Designing a minibinder against a HigB family toxin

The chemical problem at this site was how to cover exposed hydrophobic side chains while accommodating the charged ones around them. The target, a HigB family toxin from a type II toxin-antitoxin system of Solidesulfovibrio, presented strands bearing valine, leucine and phenylalanine, bordered by arginines, lysines and aspartates. An 88-residue helical minibinder lay against this surface through its second and third helices. Nothing here was measured in an experiment: the structures and the effects on binding are all computed predictions.

Target sequence: MRVVSKRTLATFWTTHPQAAGPLAAWHDAISSREWKNLAELRQLSRTVDYVGGDRFVFNIAGNKFRLIVKIDFRSQLAFVRFIGTHKEYDGIDNVSSV

Starting binder sequence: QDPRRLLSAFEAALERLLSQSPSSEGAELIEIIIEMAREAERSDYTRRNLEKLLEILEFMEEVLDEDGEAELVEIIRSMKRILRAMLQ

Structure prediction before any mutation:
């Protein structure tokens, strides 16, 4: 699955070093194969949650960070829509439309 | 009237937009479209590669429309029309 973009993740972990290892590992895992649906994504991350609007929320480094990606399983593209702390995530008005 | 020439013209239009320093996400989206269009060209426009390009364009149109990228959306819509005609 292709992530748009790793640069967005790398920019975040430059200012949040605690996220660097976990985000790089997530990126490597998601990029290593194709994923057909949410059930397959849960094999990578048991806590991944669908929040509507094709958006999926991943926990990164336990509960420290939240990653929201918009995923199209047909084209195997994942668009990074949000990466931040759990507090910043809690401040999002509508997670299905970020 | 040659759909292959029309696709090449849209690739050139996307390359010009890329050179105008779009956002980091916009630039990456444009690069993906150009890569897939070139892959379709290198394969002599096989059905599999045209279908893959059409799927990518459908999703990117949705993302770019949500982001208000009207010029890119119109280019993508024009490319989709050409691809659908080629797939008939």
């Amino acid at each position: 699955m292709r992530v748009v973009s790793k640069r967005t993740l790398a920019t975040f972990w430059t200012t949040h070093p605690q996220a660097a290892g976990p985000l790089a590992a997530w990126h490597d895992a998601i990029s290593s194969r194709e994923w057909k649906n949410l059930a397959e994504l849960r094999q990578l991350s048991r806590t991944v949650d669908y929040v509507g609007g094709d958006r999926f929320v991943f926990n990164i480094a336990g509960n420290k960070f939240r990653l929201i990606v918009k995923i199209d399983f047909r084209s195997q593209l994942a668009f990074v829509r949000f990466i931040g702390t759990h507090k910043e995530y809690d401040g999002i008005d509508n997670v299905s439309s970020v | 009237q040659d759909p292959r020439r029309l696709l090449s013209a849209f690739e050139a239009a996307l390359e010009r937009l890329l050179s105008q320093s779009p956002s980091s996400e916009g630039a990456e989206l444009i690069e993906i479209i150009i890569e897939m269009a070139r892959e379709a060209e290198r394969s002599d426009y096989t059905r599999r590669n045209l279908e893959k390009l059409l799927e990518i364009l459908e999703f990117m149109e949705e993302v770019l429309d949500e982001d208000g990228e009207a010029e890119l959306v119109e280019i993508i819509r024009s490319m989709k029309r050409i691809l659908r005609a080629m797939l008939q």

Every substitution was in the binder. Each mutant was made from, and compared with, the best design up to that point, called the reference, which at first was the starting sequence.

1. Glu55, in helix 3, rested against the target's Arg74 and was changed to Phe. The predicted effect was negative. The ring still lay against Arg74, but the binder's Glu66 lost its salt bridges to the target's Arg55 and Lys70. Removing an acid beside an arginine may have shifted the helix, at a cost that new packing elsewhere did not repay.

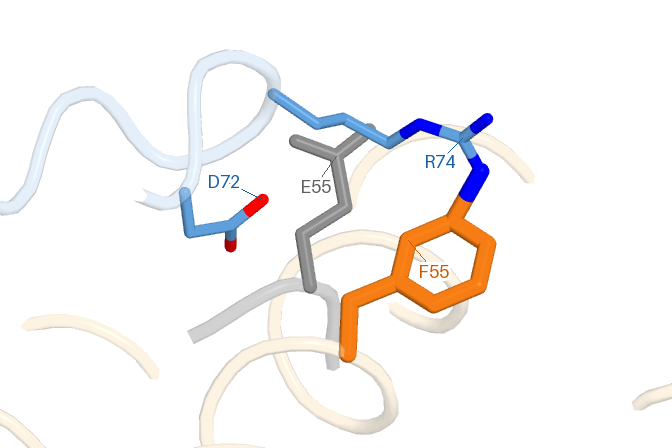
Glu55 to Phe beside the target's Asp72 and Arg74, with the old side chain in gray, the new one in orange and target residues in blue. These views use one predicted model apiece and draw its polar contacts as dashes; only those that persist from model to model count as bonds in the text.

2. Arg4 to Ala altered a position in helix 1 that had no lasting contact with the target. The substitution was predicted to be tolerated, without a gain, and was not kept. Alanine made no contact either, as suited a site away from the interface.

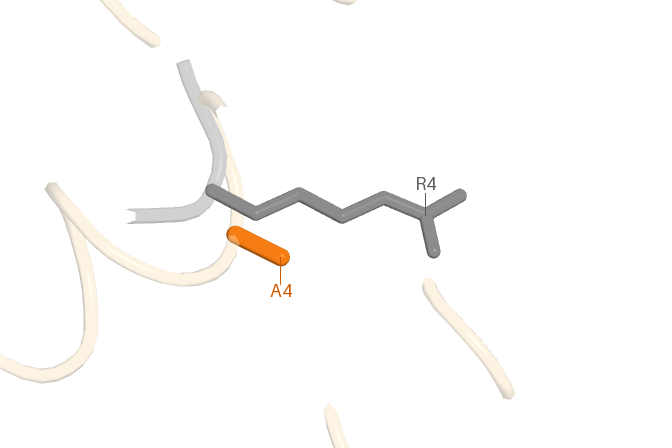
Arg4 to Ala, with no target residue near enough to be drawn.

3. Glu55 to Phe was combined with Ile56 to Val. These helix 3 neighbours had touched the target's Arg74 and Leu77, respectively. The mutant was predicted to bind more weakly. Both new residues kept those partners, but the binder's Glu66 again lost its salt bridges. Phe55 alone had done the same, so little could be concluded about the valine.

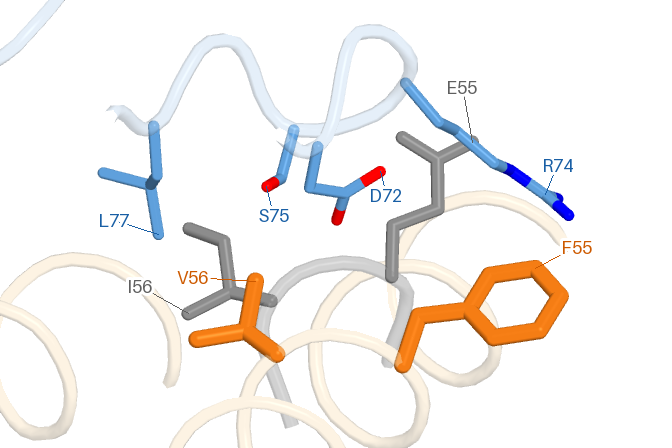
Glu55 to Phe and Ile56 to Val, with the target's Asp72, Arg74, Ser75 and Leu77.

4. Glu25 to Lys and Ile32 to Lys were made together in helix 2, where the glutamate grazed the target's Val4, Val80 and Arg81 and the isoleucine lay against its Arg2. The predicted effect was strongly negative, and no reliable bound arrangement emerged. Placing positive charges near arginines probably caused repulsion, though neither lysine could be singled out.

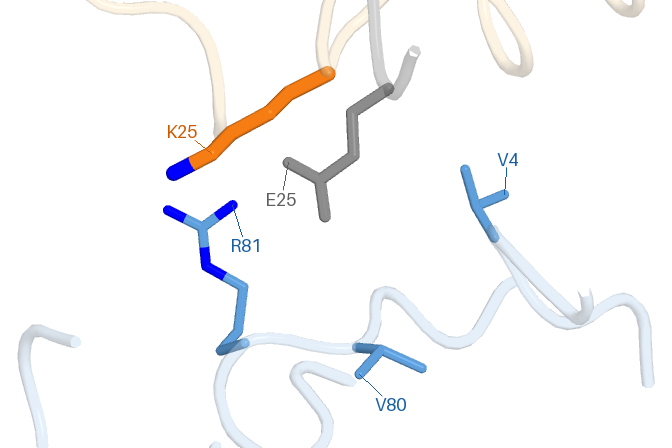
Glu25 to Lys, with the mutant laid onto the reference pose near the target's Val4, Val80 and Arg81.

5. Glu58 to Ala removed a helix 3 carboxylate that had paired with the target's Arg74. Predicted binding was essentially unchanged, and the reference stood. Alanine had no regular partner, suggesting that this salt bridge was worth little, as is common for ion pairs exposed to water.

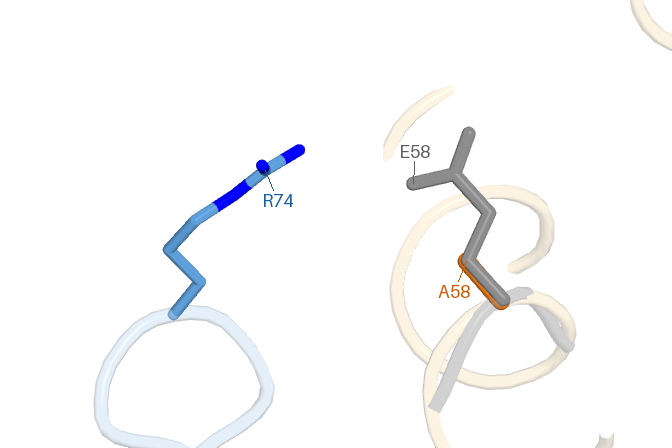
Glu58 to Ala beside the target's Arg74.

6. Glu28, in helix 2, lay against the target's Val4 and Ser5 and hydrogen-bonded to the serine. It was changed to Asn, a substitution expected to reduce affinity. Asparagine hydrogen-bonded to the target's Ser5 and Arg7 but no longer packed against Val4. Its shorter reach, or the loss of charge on a basic surface, may have outweighed the added hydrogen bonding.

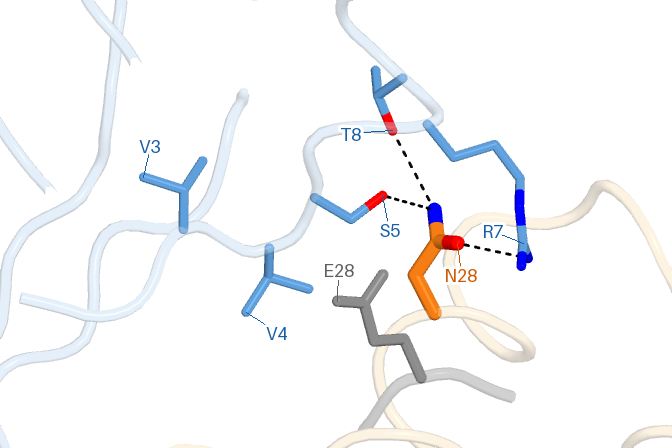
Glu28 to Asn among the target's Val3, Val4, Ser5, Arg7 and Thr8.

7. Leu29 to Thr replaced a helix 2 side chain that sat against the target's Val4 and Phe79. This was predicted to be advantageous, and the mutant became the reference. Threonine only brushed those residues, but the binder's Ser24 now reached the target's Arg7, and its Glu28 paired with the target's Arg2. The smaller side chain may have let the helix settle into a better position.

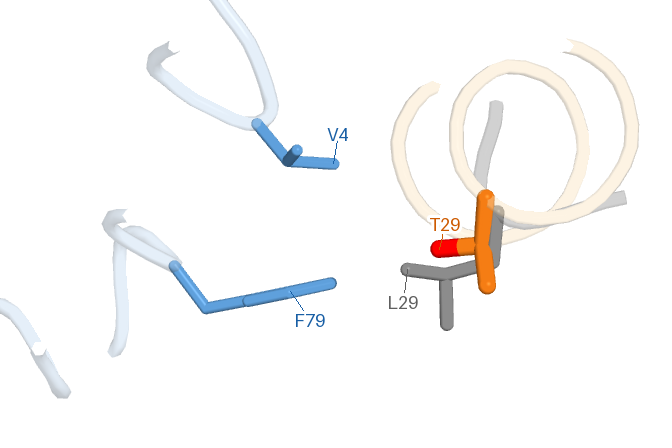
Leu29 to Thr facing the target's Val4 and Phe79.

8. Glu28, now paired with the target's Arg2 and touching its Val4, was changed to Lys. The mutant was predicted to bind much more weakly. Lysine kept the Val4 contact, but the salt bridge disappeared, and the binder's Ser24 and Glu25 lost their packing on the target's Arg7 and Phe79. Charge reversal among basic residues was the likely cause.

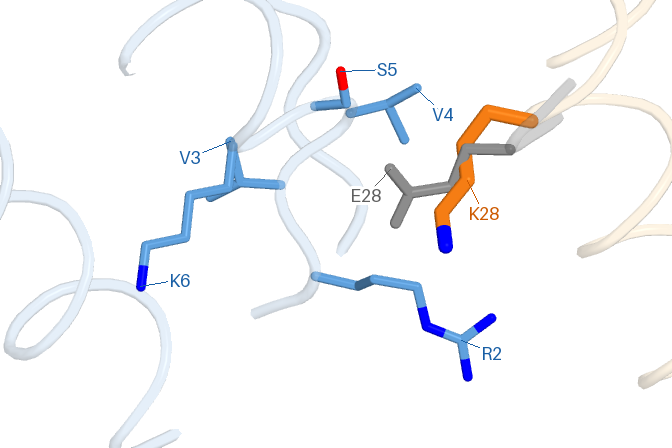
Glu28 to Lys alongside the target's Arg2 through Lys6.

9. Glu66 to Tyr and Asp67 to Glu changed adjacent helix 3 acids, the first paired with the target's Arg55 and Lys70, the second with its Arg81. Together they were predicted to be severely damaging. Neither new residue held a contact, even though Glu67 retained the charge. These salt bridges probably anchored this end of the helix, but the separate costs of the substitutions were unresolved.

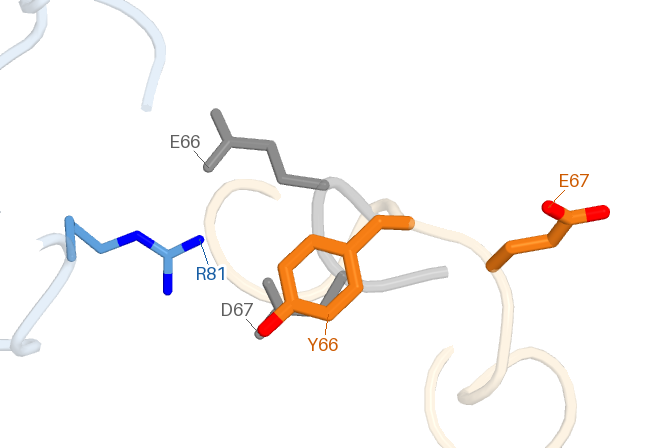
Glu66 to Tyr and Asp67 to Glu near the target's Arg81, with the reference binder laid onto the new pose.

10. Glu62 to Ala removed a helix 3 acid that lay along the target's Lys70 and paired with it, while also sitting close to the like charge of the target's Asp54. The predicted effect was negative. Alanine hardly reached Lys70, so the attraction to the lysine had apparently been worth more than any repulsion from the aspartate.

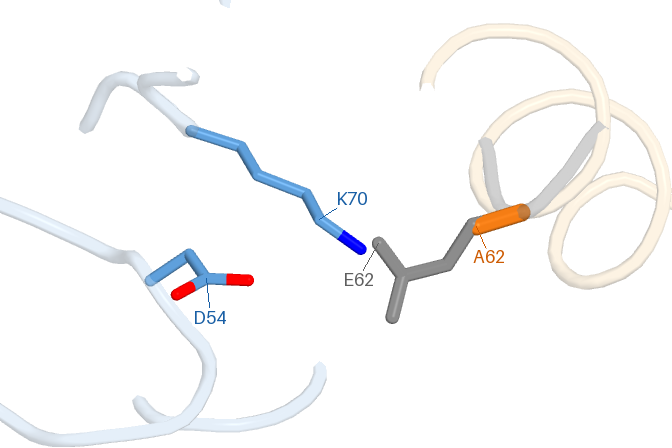
Glu62 to Ala near the target's Asp54 and Lys70.

11. Glu28 to Gln was paired with Arg77 to Lys in the binder's helix 4. The glutamate had engaged the target's Arg2 and Val4, whereas the arginine had no stable partner on the target. The combination was expected to reduce affinity. Gln28 turned to hydrogen-bond with the target's Ser5, and Lys77 stayed out of contact. Loss of the Arg2 salt bridge was a plausible explanation, although neither substitution was tested alone.

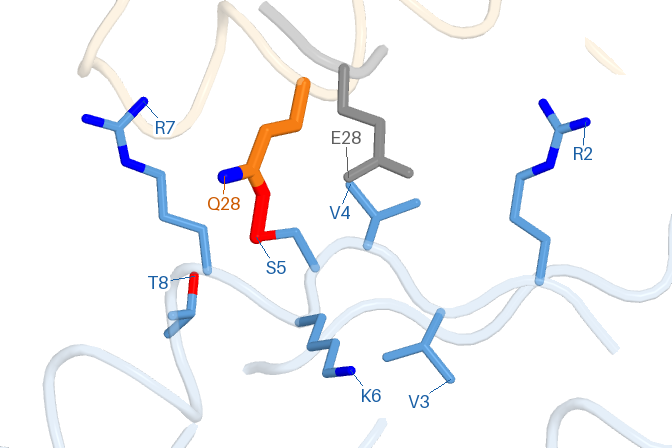
Glu28 to Gln beside the target's Arg2 through Thr8.

12. Met36, a helix 2 residue with no persistent target contact, was changed to Glu. The mutant was predicted to bind more tightly and became the reference, carrying Thr29 with it. Glu36 formed a salt bridge with the target's Arg2, while the binder's Glu28 gave up its own. The arginine seemed better served from this position, close to the binder's Glu35.

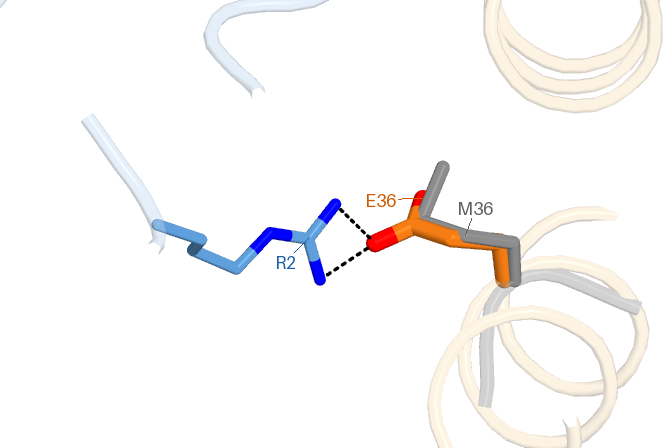
Met36 to Glu beside the target's Arg2.

13. Ile56 to Trp enlarged a helix 3 residue that by now only skimmed the target's Arg2, Ser75 and Leu77. The predicted effect was sharply negative. The indole packed against Leu77, but the binder's Glu36 lost the target's Arg2, and its Glu25 lost the target's Phe79 and Arg81. The bulky ring probably pushed helix 2 out of place.

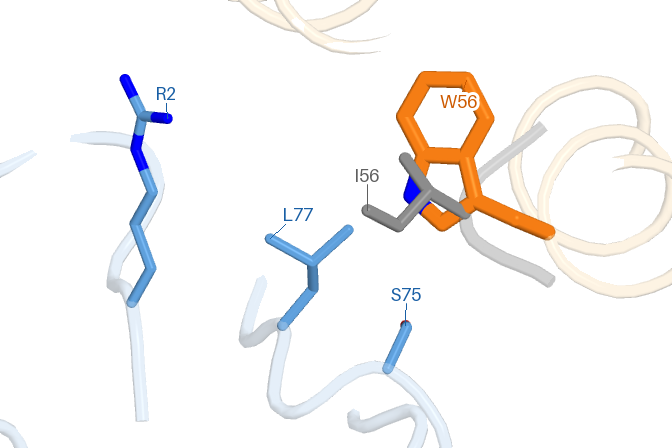
Ile56 to Trp among the target's Arg2, Ser75 and Leu77.

14. Glu25 to Gln neutralized a side chain that lay on the target's Val4 and Phe79 and paired with its Arg81. The predicted effect was neutral, and the glutamate was retained. Glutamine preserved the packing and hydrogen-bonded to the backbone of the target's Val4 and Val80, which apparently compensated for the salt bridge.

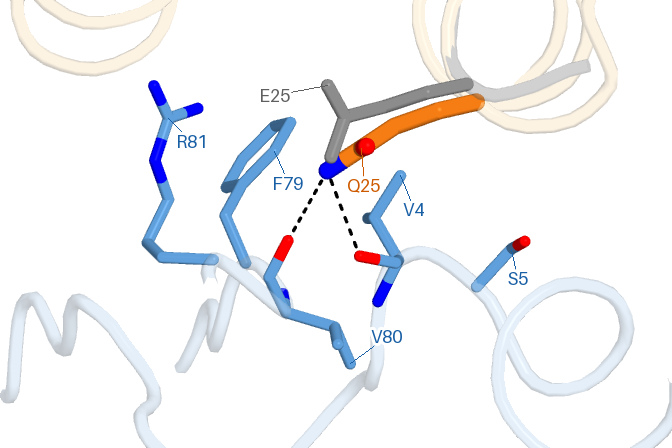
Glu25 to Gln with the target's Val4, Ser5, Phe79, Val80 and Arg81.

15. Glu25 to Gln was next combined with Phe59 to Tyr. Glu25 had the same partners as before, and Phe59, in helix 3, nestled among the target's Lys70, Ile71, Asp72, Leu77 and Phe79. This mutant was expected to reduce affinity greatly. Tyr59 hydrogen-bonded to Lys70, but it and the binder's Glu62 and Val63 all stopped packing against that lysine, and Gln25 lacked its backbone hydrogen bonds. Since Gln25 alone had been tolerated, the tyrosine was the likely cause, its hydroxyl perhaps crowding a snug site.

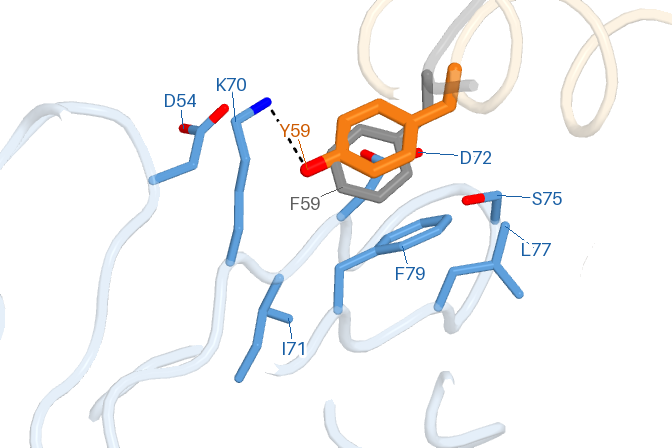
Phe59 to Tyr with the target's Asp54, Lys70, Ile71, Asp72, Ser75, Leu77 and Phe79.

16. Glu62 to Asp and Val63 to Phe changed helix 3 residues that both touched the target's Lys70, the valine also touching its Phe79. The pair was predicted to be very damaging. Asp62 kept the salt bridge and Phe63 lay against the target's Phe79 and Arg81, but neither packed on Lys70. The binder's Glu25 and Glu36 also lost their salt bridges. The larger ring may have displaced the binder, although the shortened acid could have contributed.

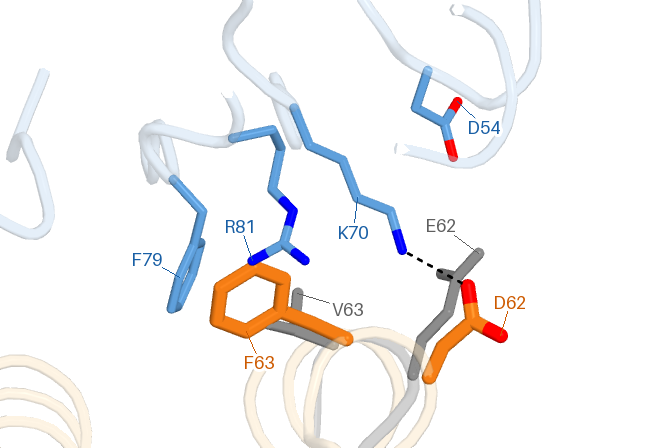
Glu62 to Asp and Val63 to Phe near the target's Asp54, Lys70, Phe79 and Arg81.

17. Ser24 to Asp and Glu28 to Gln were made together in helix 2. The serine had hydrogen-bonded to the target's Arg7, and the glutamate had rested on its Val4 and Ser5. The predicted effect was positive, and both were carried into the reference. Asp24 formed a salt bridge with Arg7, while Gln28 kept the packing and hydrogen-bonded to the backbone of the target's Val3 and Lys6. With the binder's Glu36 now holding the target's Arg2, position 28 could perhaps spare its charge, unlike in mutant 11. The gain could not be assigned to either substitution alone.

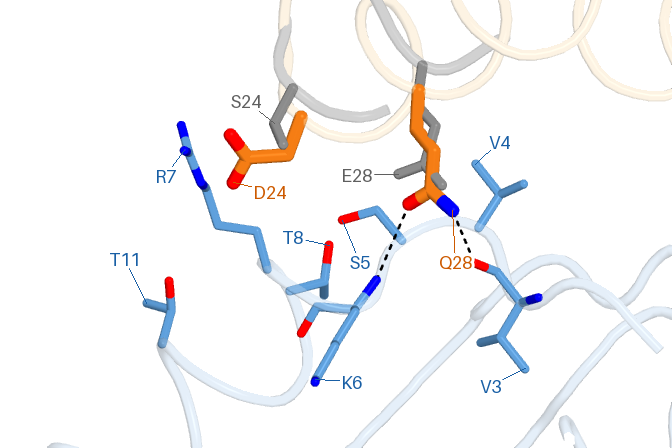
Ser24 to Asp and Glu28 to Gln along the target's Val3 through Thr8 and Thr11.

18. Glu25, still lying on the target's Val4 and Phe79 and paired with its Arg81, was changed to Tyr. The mutant was predicted to bind more weakly and was not kept. Tyrosine preserved the packing and hydrogen-bonded to Arg81, but the binder's Gln28 lost its bond to the backbone of the target's Lys6. Because neutral glutamine had been tolerated here, the ring's bulk seemed a likelier cause than the missing charge.

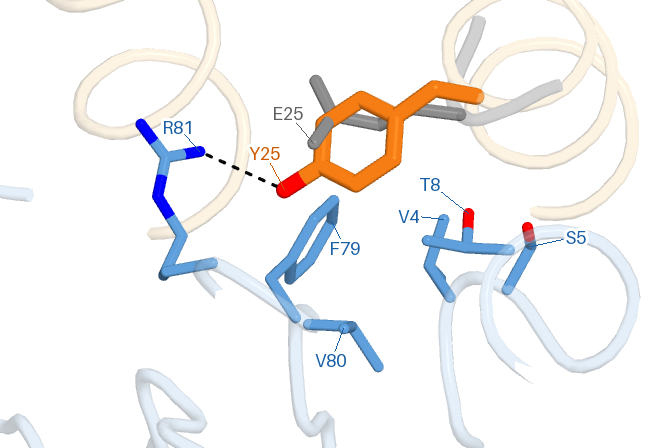
Glu25 to Tyr with the target's Val4, Ser5, Thr8, Phe79, Val80 and Arg81.

The best design overall was mutant 17, which carried Ser24 to Asp, Glu28 to Gln, Leu29 to Thr and Met36 to Glu, all in helix 2. It was predicted to bind far more tightly than the starting design, and its interface was modelled with confidence.

Final binder sequence: QDPRRLLSAFEAALERLLSQSPSDEGAQTIEIIIEEAREAERSDYTRRNLEKLLEILEFMEEVLDEDGEAELVEIIRSMKRILRAMLQ

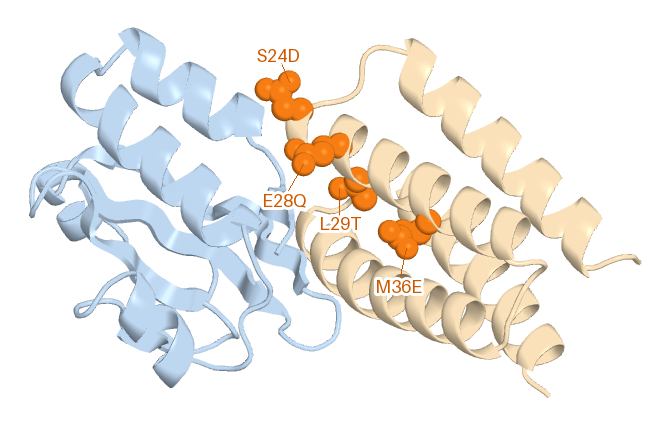
The final complex, with the target in pale blue, the binder in pale orange and the side chains that differ from the start as orange spheres.

Taken together, the predictions favored a closely fitted hydrophobic centre ringed by acids. The binder's Phe59, Met60 and Val63 covered the patch formed by the target's Leu77, Phe79 and the stem of Lys70, while its Ile32 lay against the target's Arg2. Around them, the favored design placed Asp24 against the target's Arg7, Glu25 against Arg81, and Glu35 and Glu36 against Arg2. On helix 3 it kept Glu62 for the target's Lys70, Glu66 for Arg55 and Lys70, and Asp67 for Arg81. The acid at binder position 58 was dispensable.

Near the target's first strand, the predictions preferred threonine to leucine at binder position 29. Glutamine could hydrogen-bond to the target's backbone from position 25, where it matched glutamate, or from position 28, where it was favored in the company of Asp24 and Glu36. The changes to avoid, on these predictions, were lysines on the contacting face of helix 2, loss of the acids at 62 or at 66 and 67, and larger aromatic side chains. Every mutant with a new aromatic residue at 25, 55, 56, 59, 63 or 66, alone or in combination, was predicted to bind more weakly.